Designing a nanobody against a PqqD family protein

The target is a PqqD family protein from Ilumatobacter sp., and the sequence used may be a single domain of it. The binding site combines a stretch of beta strand with neighbouring loops and helices, offering backbone for pairing, nonpolar surface and charged side chains.

Target sequence: MSRGHDGVVTRGRTRRGSDVVWRAVPGFVTVASIDGTSVRASGSATAVWNLLPSADAEPIDVDEIVTRLAAEYRADEDEVRADTLRTLAAWEEIGCAVREP

Starting nanobody (VHH): QVQLVESGGGPVEAGGSLRLSCAASGRTFSISNMAWFRQAPGKEREFLSVLTWGGDLISIADSVKGRFTMSRDPAKITVYLQMNGLKPEDTAVYYCAADLTGIIRDEPRPSDFDDWGQGTQVTVSS

Co-folded model of the target and the binder:
Amino acid sequence: MSRGHDGVVTRGRTRRGSDVVWRAVPGFVTVASIDGTSVRASGSATAVWNLLPSADAEPIDVDEIVTRLAAEYRADEDEVRADTLRTLAAWEEIGCAVREP
Amino acid sequence: QVQLVESGGGPVEAGGSLRLSCAASGRTFSISNMAWFRQAPGKEREFLSVLTWGGDLISIADSVKGRFTMSRDPAKITVYLQMNGLKPEDTAVYYCAADLTGIIRDEPRPSDFDDWGQGTQVTVSS
């Protein structure tokens, strides 16, 4: 496995961060990390969130997330990969997702 | 990549109104949220308002609440900022920004947005 560019991991396995609190509401998900960052997620961010295992579960391959979302939205896999990686990086920056080799 | 072009700025007298437009092109299907920011001379960029791509308001800054309204034309790849009751302190370059992640902080920051327009100048005279 190799990293893509500028610290963005292009592959690997991922799951939700530890001590993350979340709640689904109509149209979006609110998520708060342990450091107190609170966000609202909608659209593809919610779709990615729903595929992330809990912090104490076996992580999922990023490639599997891409495959599932590309199939669900009948979209080009390369474009879905780019969007998924961008979304995962955003979740990781706020501590709501973690990546493993 | 999403390209954004703002328009509709210009000079206006205090108490007046302007409507800014932001046209999006390119990979617009990737857009999750759209925002307006402004930057007054010598200041940092200030968050104004953010909508979902579907047109639902996520938040609006207290400083402009009741005077500014952000909207989207459902038939176009365009968002608007209606500015009423303009004051000299509203003088700034106004920027449109796109969030491609779908994740919005409670206090949105310029670094949270992926693509930006070049800006349009609004100058409010007394």
């Amino acid at each position: 496995m190799s990293r893509g560019h500028d610290g963005v991991v292009t592959r690997g396995r991922t799951r939700r961060g530890s001590d993350v609190v979340w709640r689904a509401v109509p149209g979006f998900v609110t998520v708060a990390s342990i450091d107190g960052t609170s966000v609202r997620a909608s659209g593809s961010a919610t779709a990615v969130w729903n595929l992330l295992p809990s912090a104490d579960a076996e992580p999922i391959d990023v490639d599997e997330i891409v495959t599932r979302l590309a199939a669900e939205y009948r979209a080009d896999e390369d474009e879905v990969r780019a969007d998924t990686l961008r979304t995962l990086a955003a979740w990781e920056e706020i501590g709501c997702a973690v990546r493993e080799p | 990549q999403v390209q954004l072009v703002e328009s509709g700025g210009g000079p206006v007298e205090a108490g007046g109104s302007l409507r800014l437009s932001c046209a999006a092109s390119g990979r617009t299907f990737s857009i999750s949220n759209m925002a307006w920011f402004r930057q007054a001379p010598g200041k940092e960029r200030e968050f104004l308002s953010v909508l979902t791509w579907g047109g639902d308001l996520i938040s609006i800054a207290d400083s402009v609440k009741g005077r500014f309204t952000m909207s989207r034309d459902p038939a176009k790849i365009t968002v608007y900022l209606q500015m009423n009751g303009l004051k000299p302190e509203d003088t700034a370059v106004y920027y449109c920004a796109a969030d491609l992640t779908g994740i919005i902080r409670d206090e949105p920051r310029p670094s949270d947005f992926d693509d930006w327009g070049q800006g349009t100048q609004v100058t409010v005279s007394s």

Numbering is sequential along each chain, with no antibody scheme applied. All structures and effects on binding here are computational judgements of a modelled interface, not measurements.

The starting binder works mostly through CDR3, whose G102, I104 and D106 pair backbone to backbone with target S42, R40 and S38. Each mutant is built on and compared with the reference, meaning the best design so far.

Problem. Mutant 1 carries N33Y and L100I. Binder N33 in CDR1 grazes target S42, and L100 in CDR3 rests against target R86. Claim: this mutant is a better predicted binder than the reference. Agree or disagree?

Solution. Disagree; it is predicted to bind worse. No reliable pose emerges. Tyrosine may be too bulky at 33, but the edits cannot be judged separately.

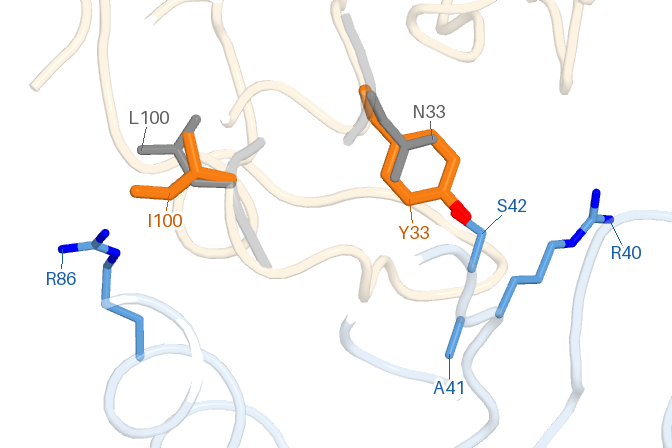
N33Y and L100I near target R40, A41, S42 and R86, with old side chains gray, new ones orange and target residues blue. Dashes in these pictures mark polar contacts in a single prediction; the text follows the consensus of the predictions, so the two can differ.

Problem. Mutant 2 carries N33F and I103Y. Binder N33 is still close to target S42, while I103 in CDR3 nestles among target V39, A45, A90 and W91. Could these edits cost the binder some of its predicted grip?

Solution. Yes, the predicted grip loosens greatly, and the placement becomes uncertain. A polar ring may overfill the nonpolar patch at 103, though an aromatic at 33 is again a suspect.

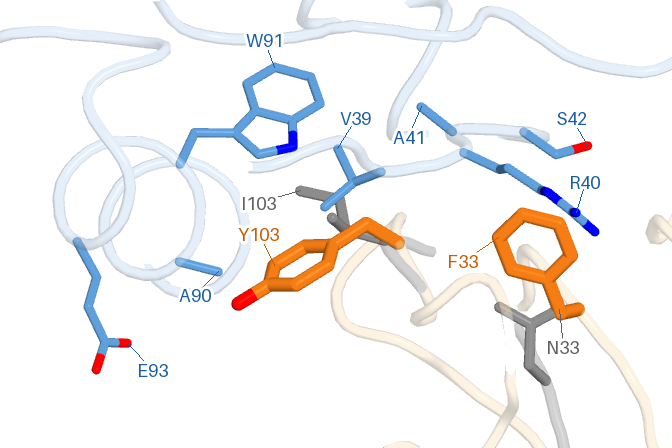
I103Y and N33F near target V39, R40, S42, A90 and W91.

Problem. Mutant 3 carries W53L. Binder W53 in CDR2 has no lasting contact with the target. If we swap in leucine, does the modelled binder hold on any differently?

Solution. Not really; the prediction is about the same, so the edit is not kept. Leucine also stays clear of the target, which probably explains the indifference. Binder I58 leaves target R40 at no evident cost.

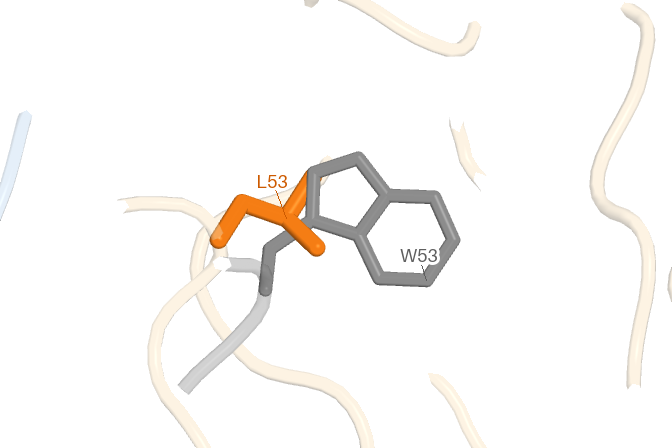
W53L, with no target residue close enough to be drawn.

Problem. Mutant 4 carries I103V, trimming one carbon from the binder residue that contacts target V39, A45, A90 and W91. Can this edit be regarded as beneficial for predicted engagement?

Solution. Yes, the predicted benefit is large, and this becomes the reference. The binder shifts, with V103 lying against target A90 and I94. CDR3 slides along the strand, so G102, I104 and D106 now pair with target R40, S38 and G36. In CDR1, R27 gains a salt bridge to target E79, and F29 a backbone hydrogen bond to target S44. The shorter side chain seems to favor a strand alignment that brings CDR1 into play.

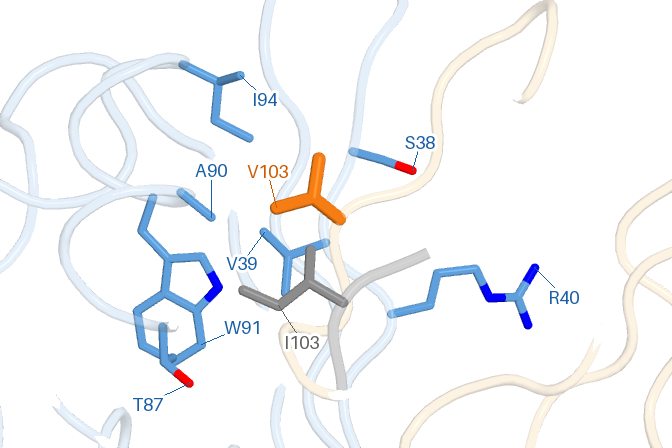
I103V near target V39, T87, A90, W91 and I94.

Problem. Mutant 5 carries G102D and I104E. These binder positions make backbone hydrogen bonds with target R40 and S38, respectively. Claim: the mutant is a better predicted binder than the reference. Agree or disagree?

Solution. Disagree; it is predicted to bind far worse and has no dependable pose. Position 102 may lack room for a side chain, and burying carboxylates is costly. Either edit could be responsible.

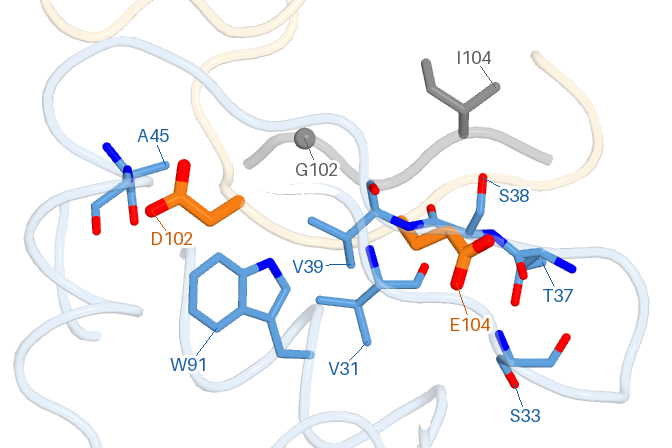
G102D and I104E overlaid near target T37, S38, V39, A45 and W91.

Problem. Mutant 6 carries V103I and D106E. Binder V103 contacts target A90 and I94, and D106 sits against target G36, bonding to its backbone. Could these edits weaken the predicted grip?

Solution. Yes, it is predicted to loosen greatly. I103 returns to target V39, A45, A90 and W91, E106 pairs with target S38, and binder F29 leaves target S44 and Y73. This resembles the starting pose, which points toward isoleucine, although both edits are present.

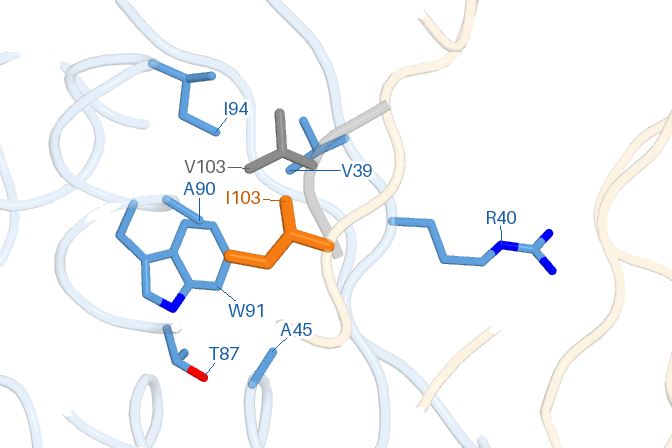
V103I near target V39, A45, A90, W91 and I94.

Problem. Mutant 7 carries D106N, removing the charge from the binder residue paired with target G36. With this swap, is the modelled hold any different?

Solution. Not really; the predicted hold is much as before, and the reference stays. N106 only skims G36, and binder S30 loses its hydrogen bond to target S44. Neither that bond nor the charge appears essential.

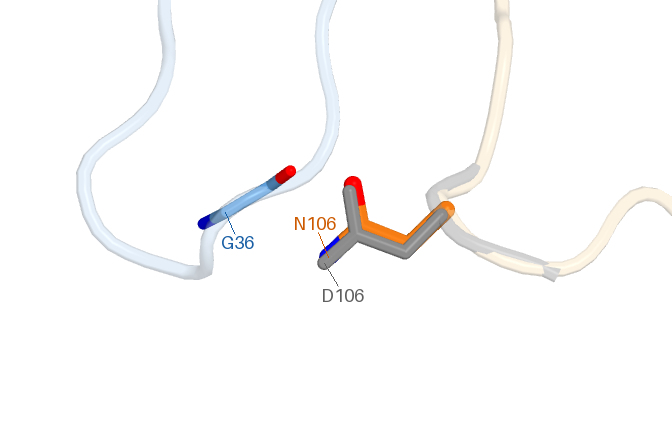
D106N beside target G36.

Problem. Mutant 8 carries S30A and I104V. Binder S30 in CDR1 hydrogen-bonds to target S44, and I104 pairs with the backbone of target S38. Can these edits be regarded as beneficial for predicted engagement?

Solution. Yes, they are predicted to help, and both are carried forward. A30 lightly touches target S44 and D83, while V104 keeps the pairing and adds packing against target R40. Binder F29 reaches target A75, and R105 hydrogen-bonds to target T37. Valine suits strands and may seat this one better, but the credit belongs to the pair.

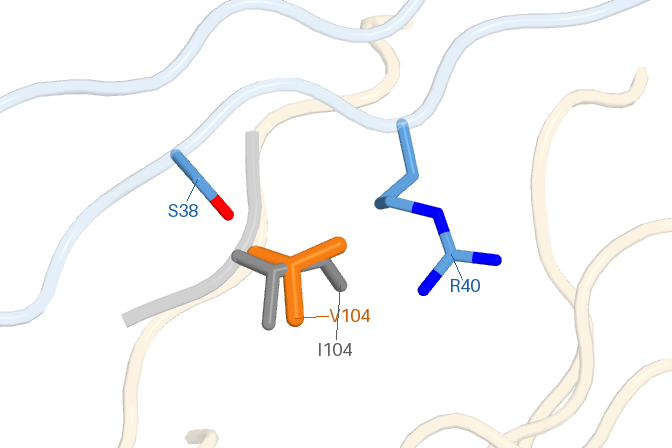
I104V beside target S38 and R40.

Problem. Mutant 9 carries F29S and T101F. Binder F29 lies against target S44, Y73 and A75, with a backbone bond to S44. Binder T101 in CDR3 contacts target R86, T87 and A90, with a backbone-mediated hydrogen bond to W91. Claim: this mutant is the better predicted binder. Agree or disagree?

Solution. Disagree; predicted binding is far worse, with no trustworthy pose. Serine probably leaves the ring's site empty, while phenylalanine may crowd the target helix. Their shares are unknown.

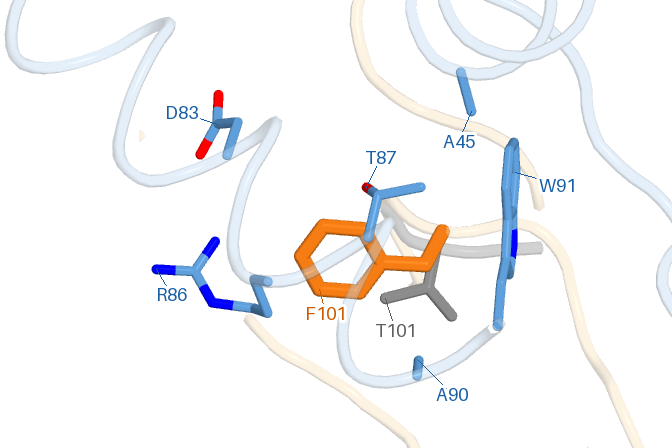
T101F overlaid near target R86, T87, A90 and W91.

Problem. Mutant 10 carries W53L and L100I. Binder W53 now grazes target S42, and L100 only skims target A45, D83, R86 and T87. Could these edits cost some predicted grip?

Solution. No, the predicted grip tightens, and this is the new reference. I100 settles against target D83 and R86, while L53 stays marginal. Binder T52 and L57 replace I58 against target R40, though binder S32 and N33 each lose a hydrogen bond. Isoleucine's early branch may fit the helix better. Still, W53L was tested alone only in the earlier pose, so neither edit can take sole credit.

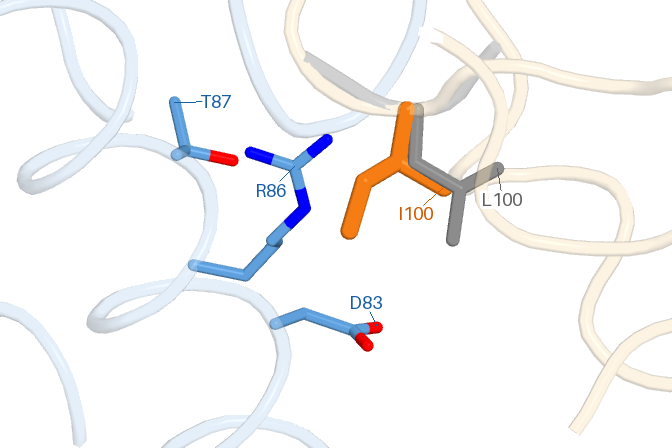
L100I beside target D83, R86 and T87.

Problem. Mutant 11 carries L57V. Binder L57 in CDR2 leans on target R40. If we swap in valine, does the modelled hold change?

Solution. Not really; it is predicted to be about equal, and L57 stays. Valine falls short of R40, while binder S32 and N33 regain hydrogen bonds to target S42 and R40. The lost packing may be minor, or offset by these bonds.

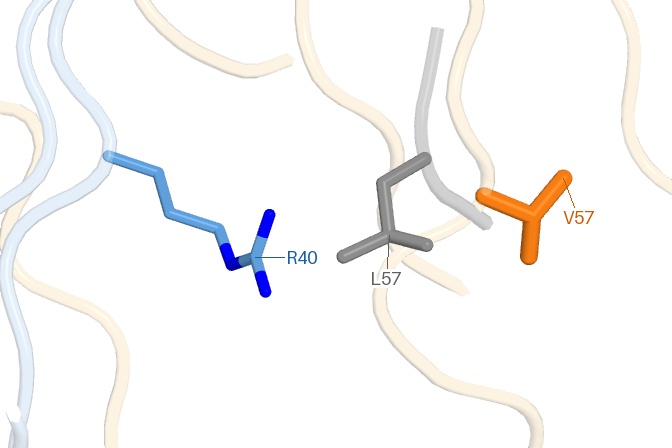
L57V near target R40.

Problem. Mutant 12 carries S32G. Binder S32 in CDR1 rests on target A41 and hydrogen-bonds to the backbone of target S42. Can this edit be regarded as beneficial for predicted engagement?

Solution. No, it is predicted to be highly detrimental. G32 keeps only a faint contact with S42. Serine's small hydroxyl side chain probably fastens CDR1 to the target backbone, and glycine may also make the loop more flexible.

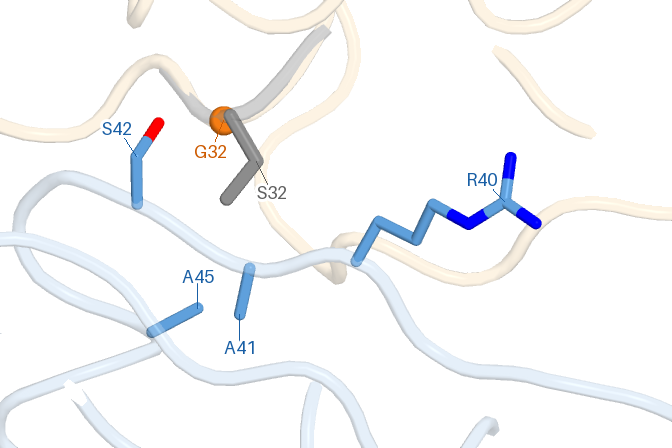
S32G near target R40, A41, S42 and A45.

Problem. Mutant 13 carries I100Y and D112E, both in CDR3. Binder I100 contacts target D83 and R86, and D112 just brushes R86. Claim: this mutant improves on the reference in predicted binding. Agree or disagree?

Solution. Disagree; it is predicted to bind worse, despite added CDR1 hydrogen bonds. Y100 packs against D83 alone, and E112 makes no lasting contact. Weaker engagement of R86 is a plausible cause, and both edits bear on it.

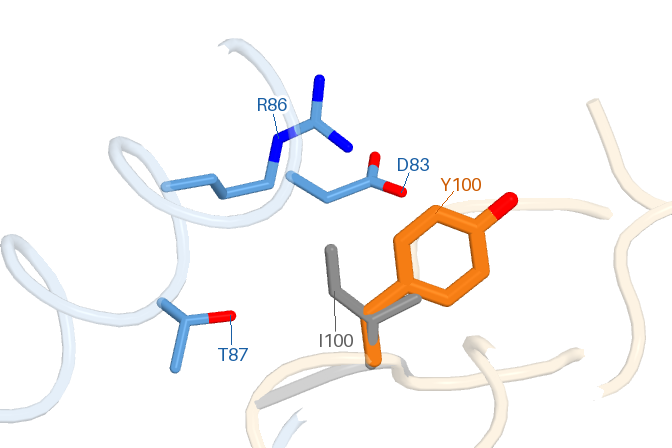
I100Y near target D83, R86 and T87.

Problem. Mutant 14 carries T101V and R105Y. Binder T101 contacts target R86, T87, A90 and W91. Binder R105 in CDR3 lies along target T37, hydrogen-bonds to it and forms a salt bridge with target E93. Could these edits reduce the predicted grip?

Solution. Yes, the predicted loss is large. The pose moves: V101 keeps R86 and T87 and bonds to the backbone of target A45, Y105 turns to target V39 and I94, and binder F29 leaves target S44 and Y73. Losing the arginine's charge or the threonine's hydroxyl could each unsettle the alignment.

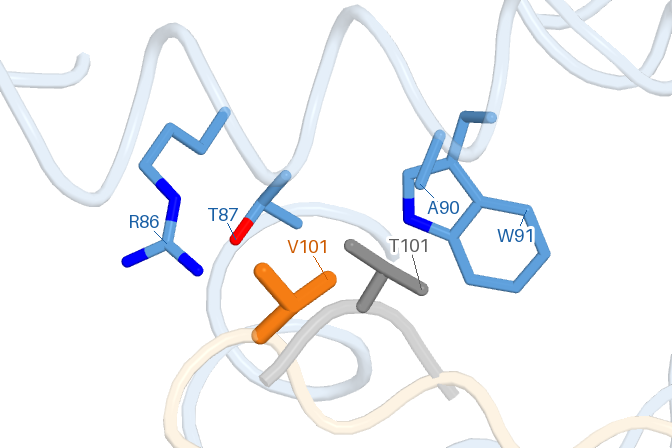
T101V near target R86, T87, A90 and W91.

Problem. Mutant 15 carries D106E. In this reference, binder D106 makes only glancing contact with target G36. If we swap in glutamate, is the modelled hold any different?

Solution. Not really; the prediction is about level, and D106 stays. E106 rests against G36 and bonds to its backbone, with no clear benefit. This tolerance strengthens the case against V103I in mutant 6.

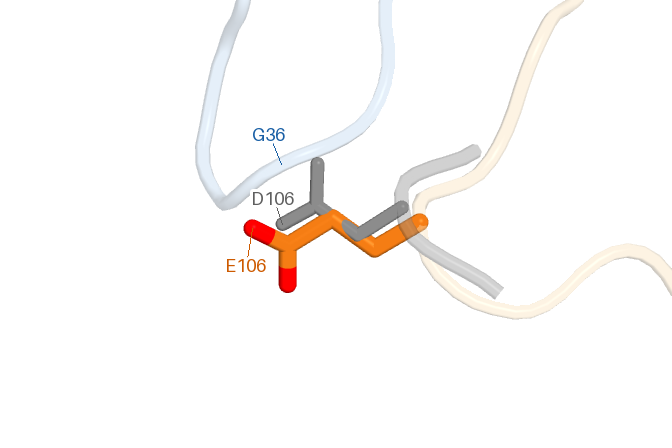
D106E beside target G36.

Problem. Mutant 16 carries I100L and V103I, restoring the starting residues. Binder I100 contacts target D83 and R86, and V103 contacts target A90 and I94. Can these edits be regarded as beneficial for predicted engagement?

Solution. No, they are predicted to be strongly detrimental. L100 merely skims target S44 and R86, and I103 again occupies target V39, A45, A90 and W91. The starting strand alignment returns, and binder R27 and F29 lose their bonds to target E79 and S44. Isoleucine at 103 is the likely driver, since mutant 6 moved similarly and leucine at 100 was compatible with the newer pose.

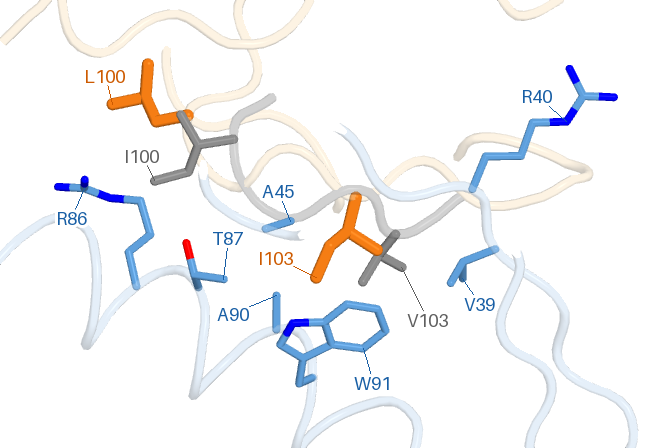
V103I and I100L near target V39, A45, R86, A90 and W91.

Problem. Mutant 17 carries F29S and S32T. Binder F29 engages target S44, Y73 and A75, and S32 engages target A41 and S42. Claim: this mutant is a better predicted binder than the reference. Agree or disagree?

Solution. Disagree; it is predicted to bind far worse. S29 has no stable contact, T32 hardly reaches S42, and binder R27 loses target E79. CDR3 slips back toward its starting alignment even with V103 present. That suggests CDR1 also helps set the pose, though neither edit is isolated.

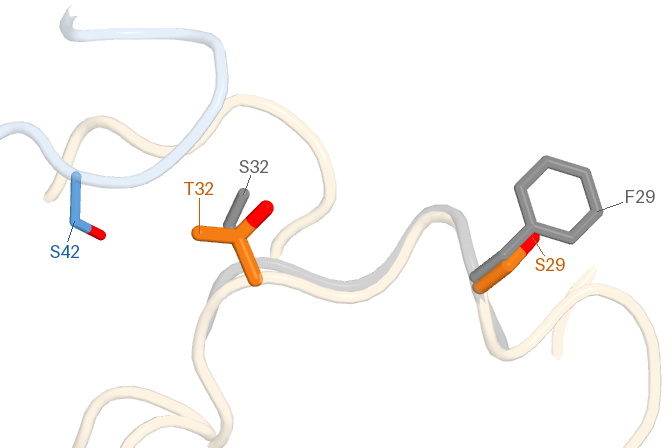
An overlay of F29S and S32T near target S42.

Problem. Mutant 18 carries A30H. Binder A30 lightly touches target S44 and D83. Could histidine cost the binder some predicted grip?

Solution. Yes, the predicted grip loosens. H30 hydrogen-bonds to both residues and packs against S44, and binder T52 gains contact with target F28. These contacts do not explain the loss, though burying a larger polar group may cost more than its bonds repay.

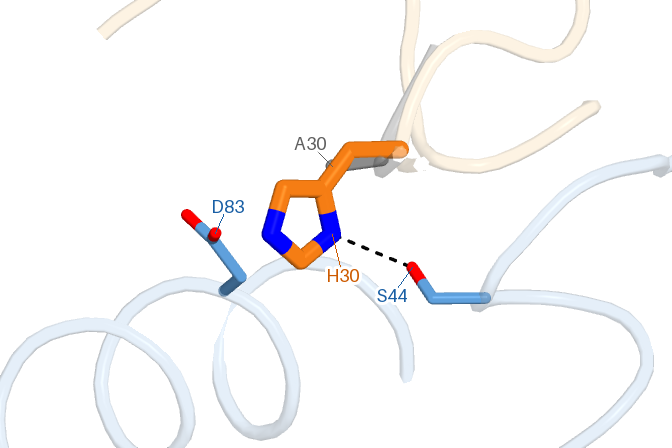
A30H beside target S44 and D83.

The best design overall is mutant 10, which carries S30A, W53L, L100I, I103V and I104V. Its modelled interface is confident, and it is predicted to bind far better than the start.

Final sequence: QVQLVESGGGPVEAGGSLRLSCAASGRTFAISNMAWFRQAPGKEREFLSVLTLGGDLISIADSVKGRFTMSRDPAKITVYLQMNGLKPEDTAVYYCAADITGVVRDEPRPSDFDDWGQGTQVTVSS

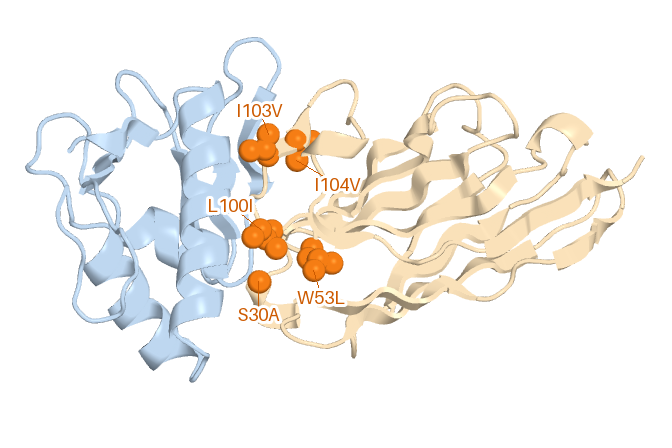
The final complex, with the target pale blue, the binder pale orange and side chains that differ from the start as orange spheres.

The predictions favor a CDR3 that pairs with the target strand, G102 opposite target R40 and V104 opposite target S38. The clearest preference is for valine at 103, against target A90 and I94. Along that helix, the favored design places compact, branched side chains at 100 and 101. It also matches charges, with binder R105 at target E93, D114 at target R86, and R27 at target E79 and D83, though these pairs are not tested singly.

In CDR1, the predictions favor serine at 32 for the backbone of target S42, a small residue at 30, and an aromatic ring at 29 against target S44, Y73 and A75. Binder positions 53, 57 and 106 appear tolerant of the swaps tried.

The predictions argue against glycine at 32, histidine at 30 and isoleucine at 103. On evidence from paired edits only, they also discourage aromatics at 33, 100, 101, 103 and 105, acids at 102 and 104, and serine at 29. Overall, they favor close-fitting side chains that keep CDR1 and CDR3 on the target together.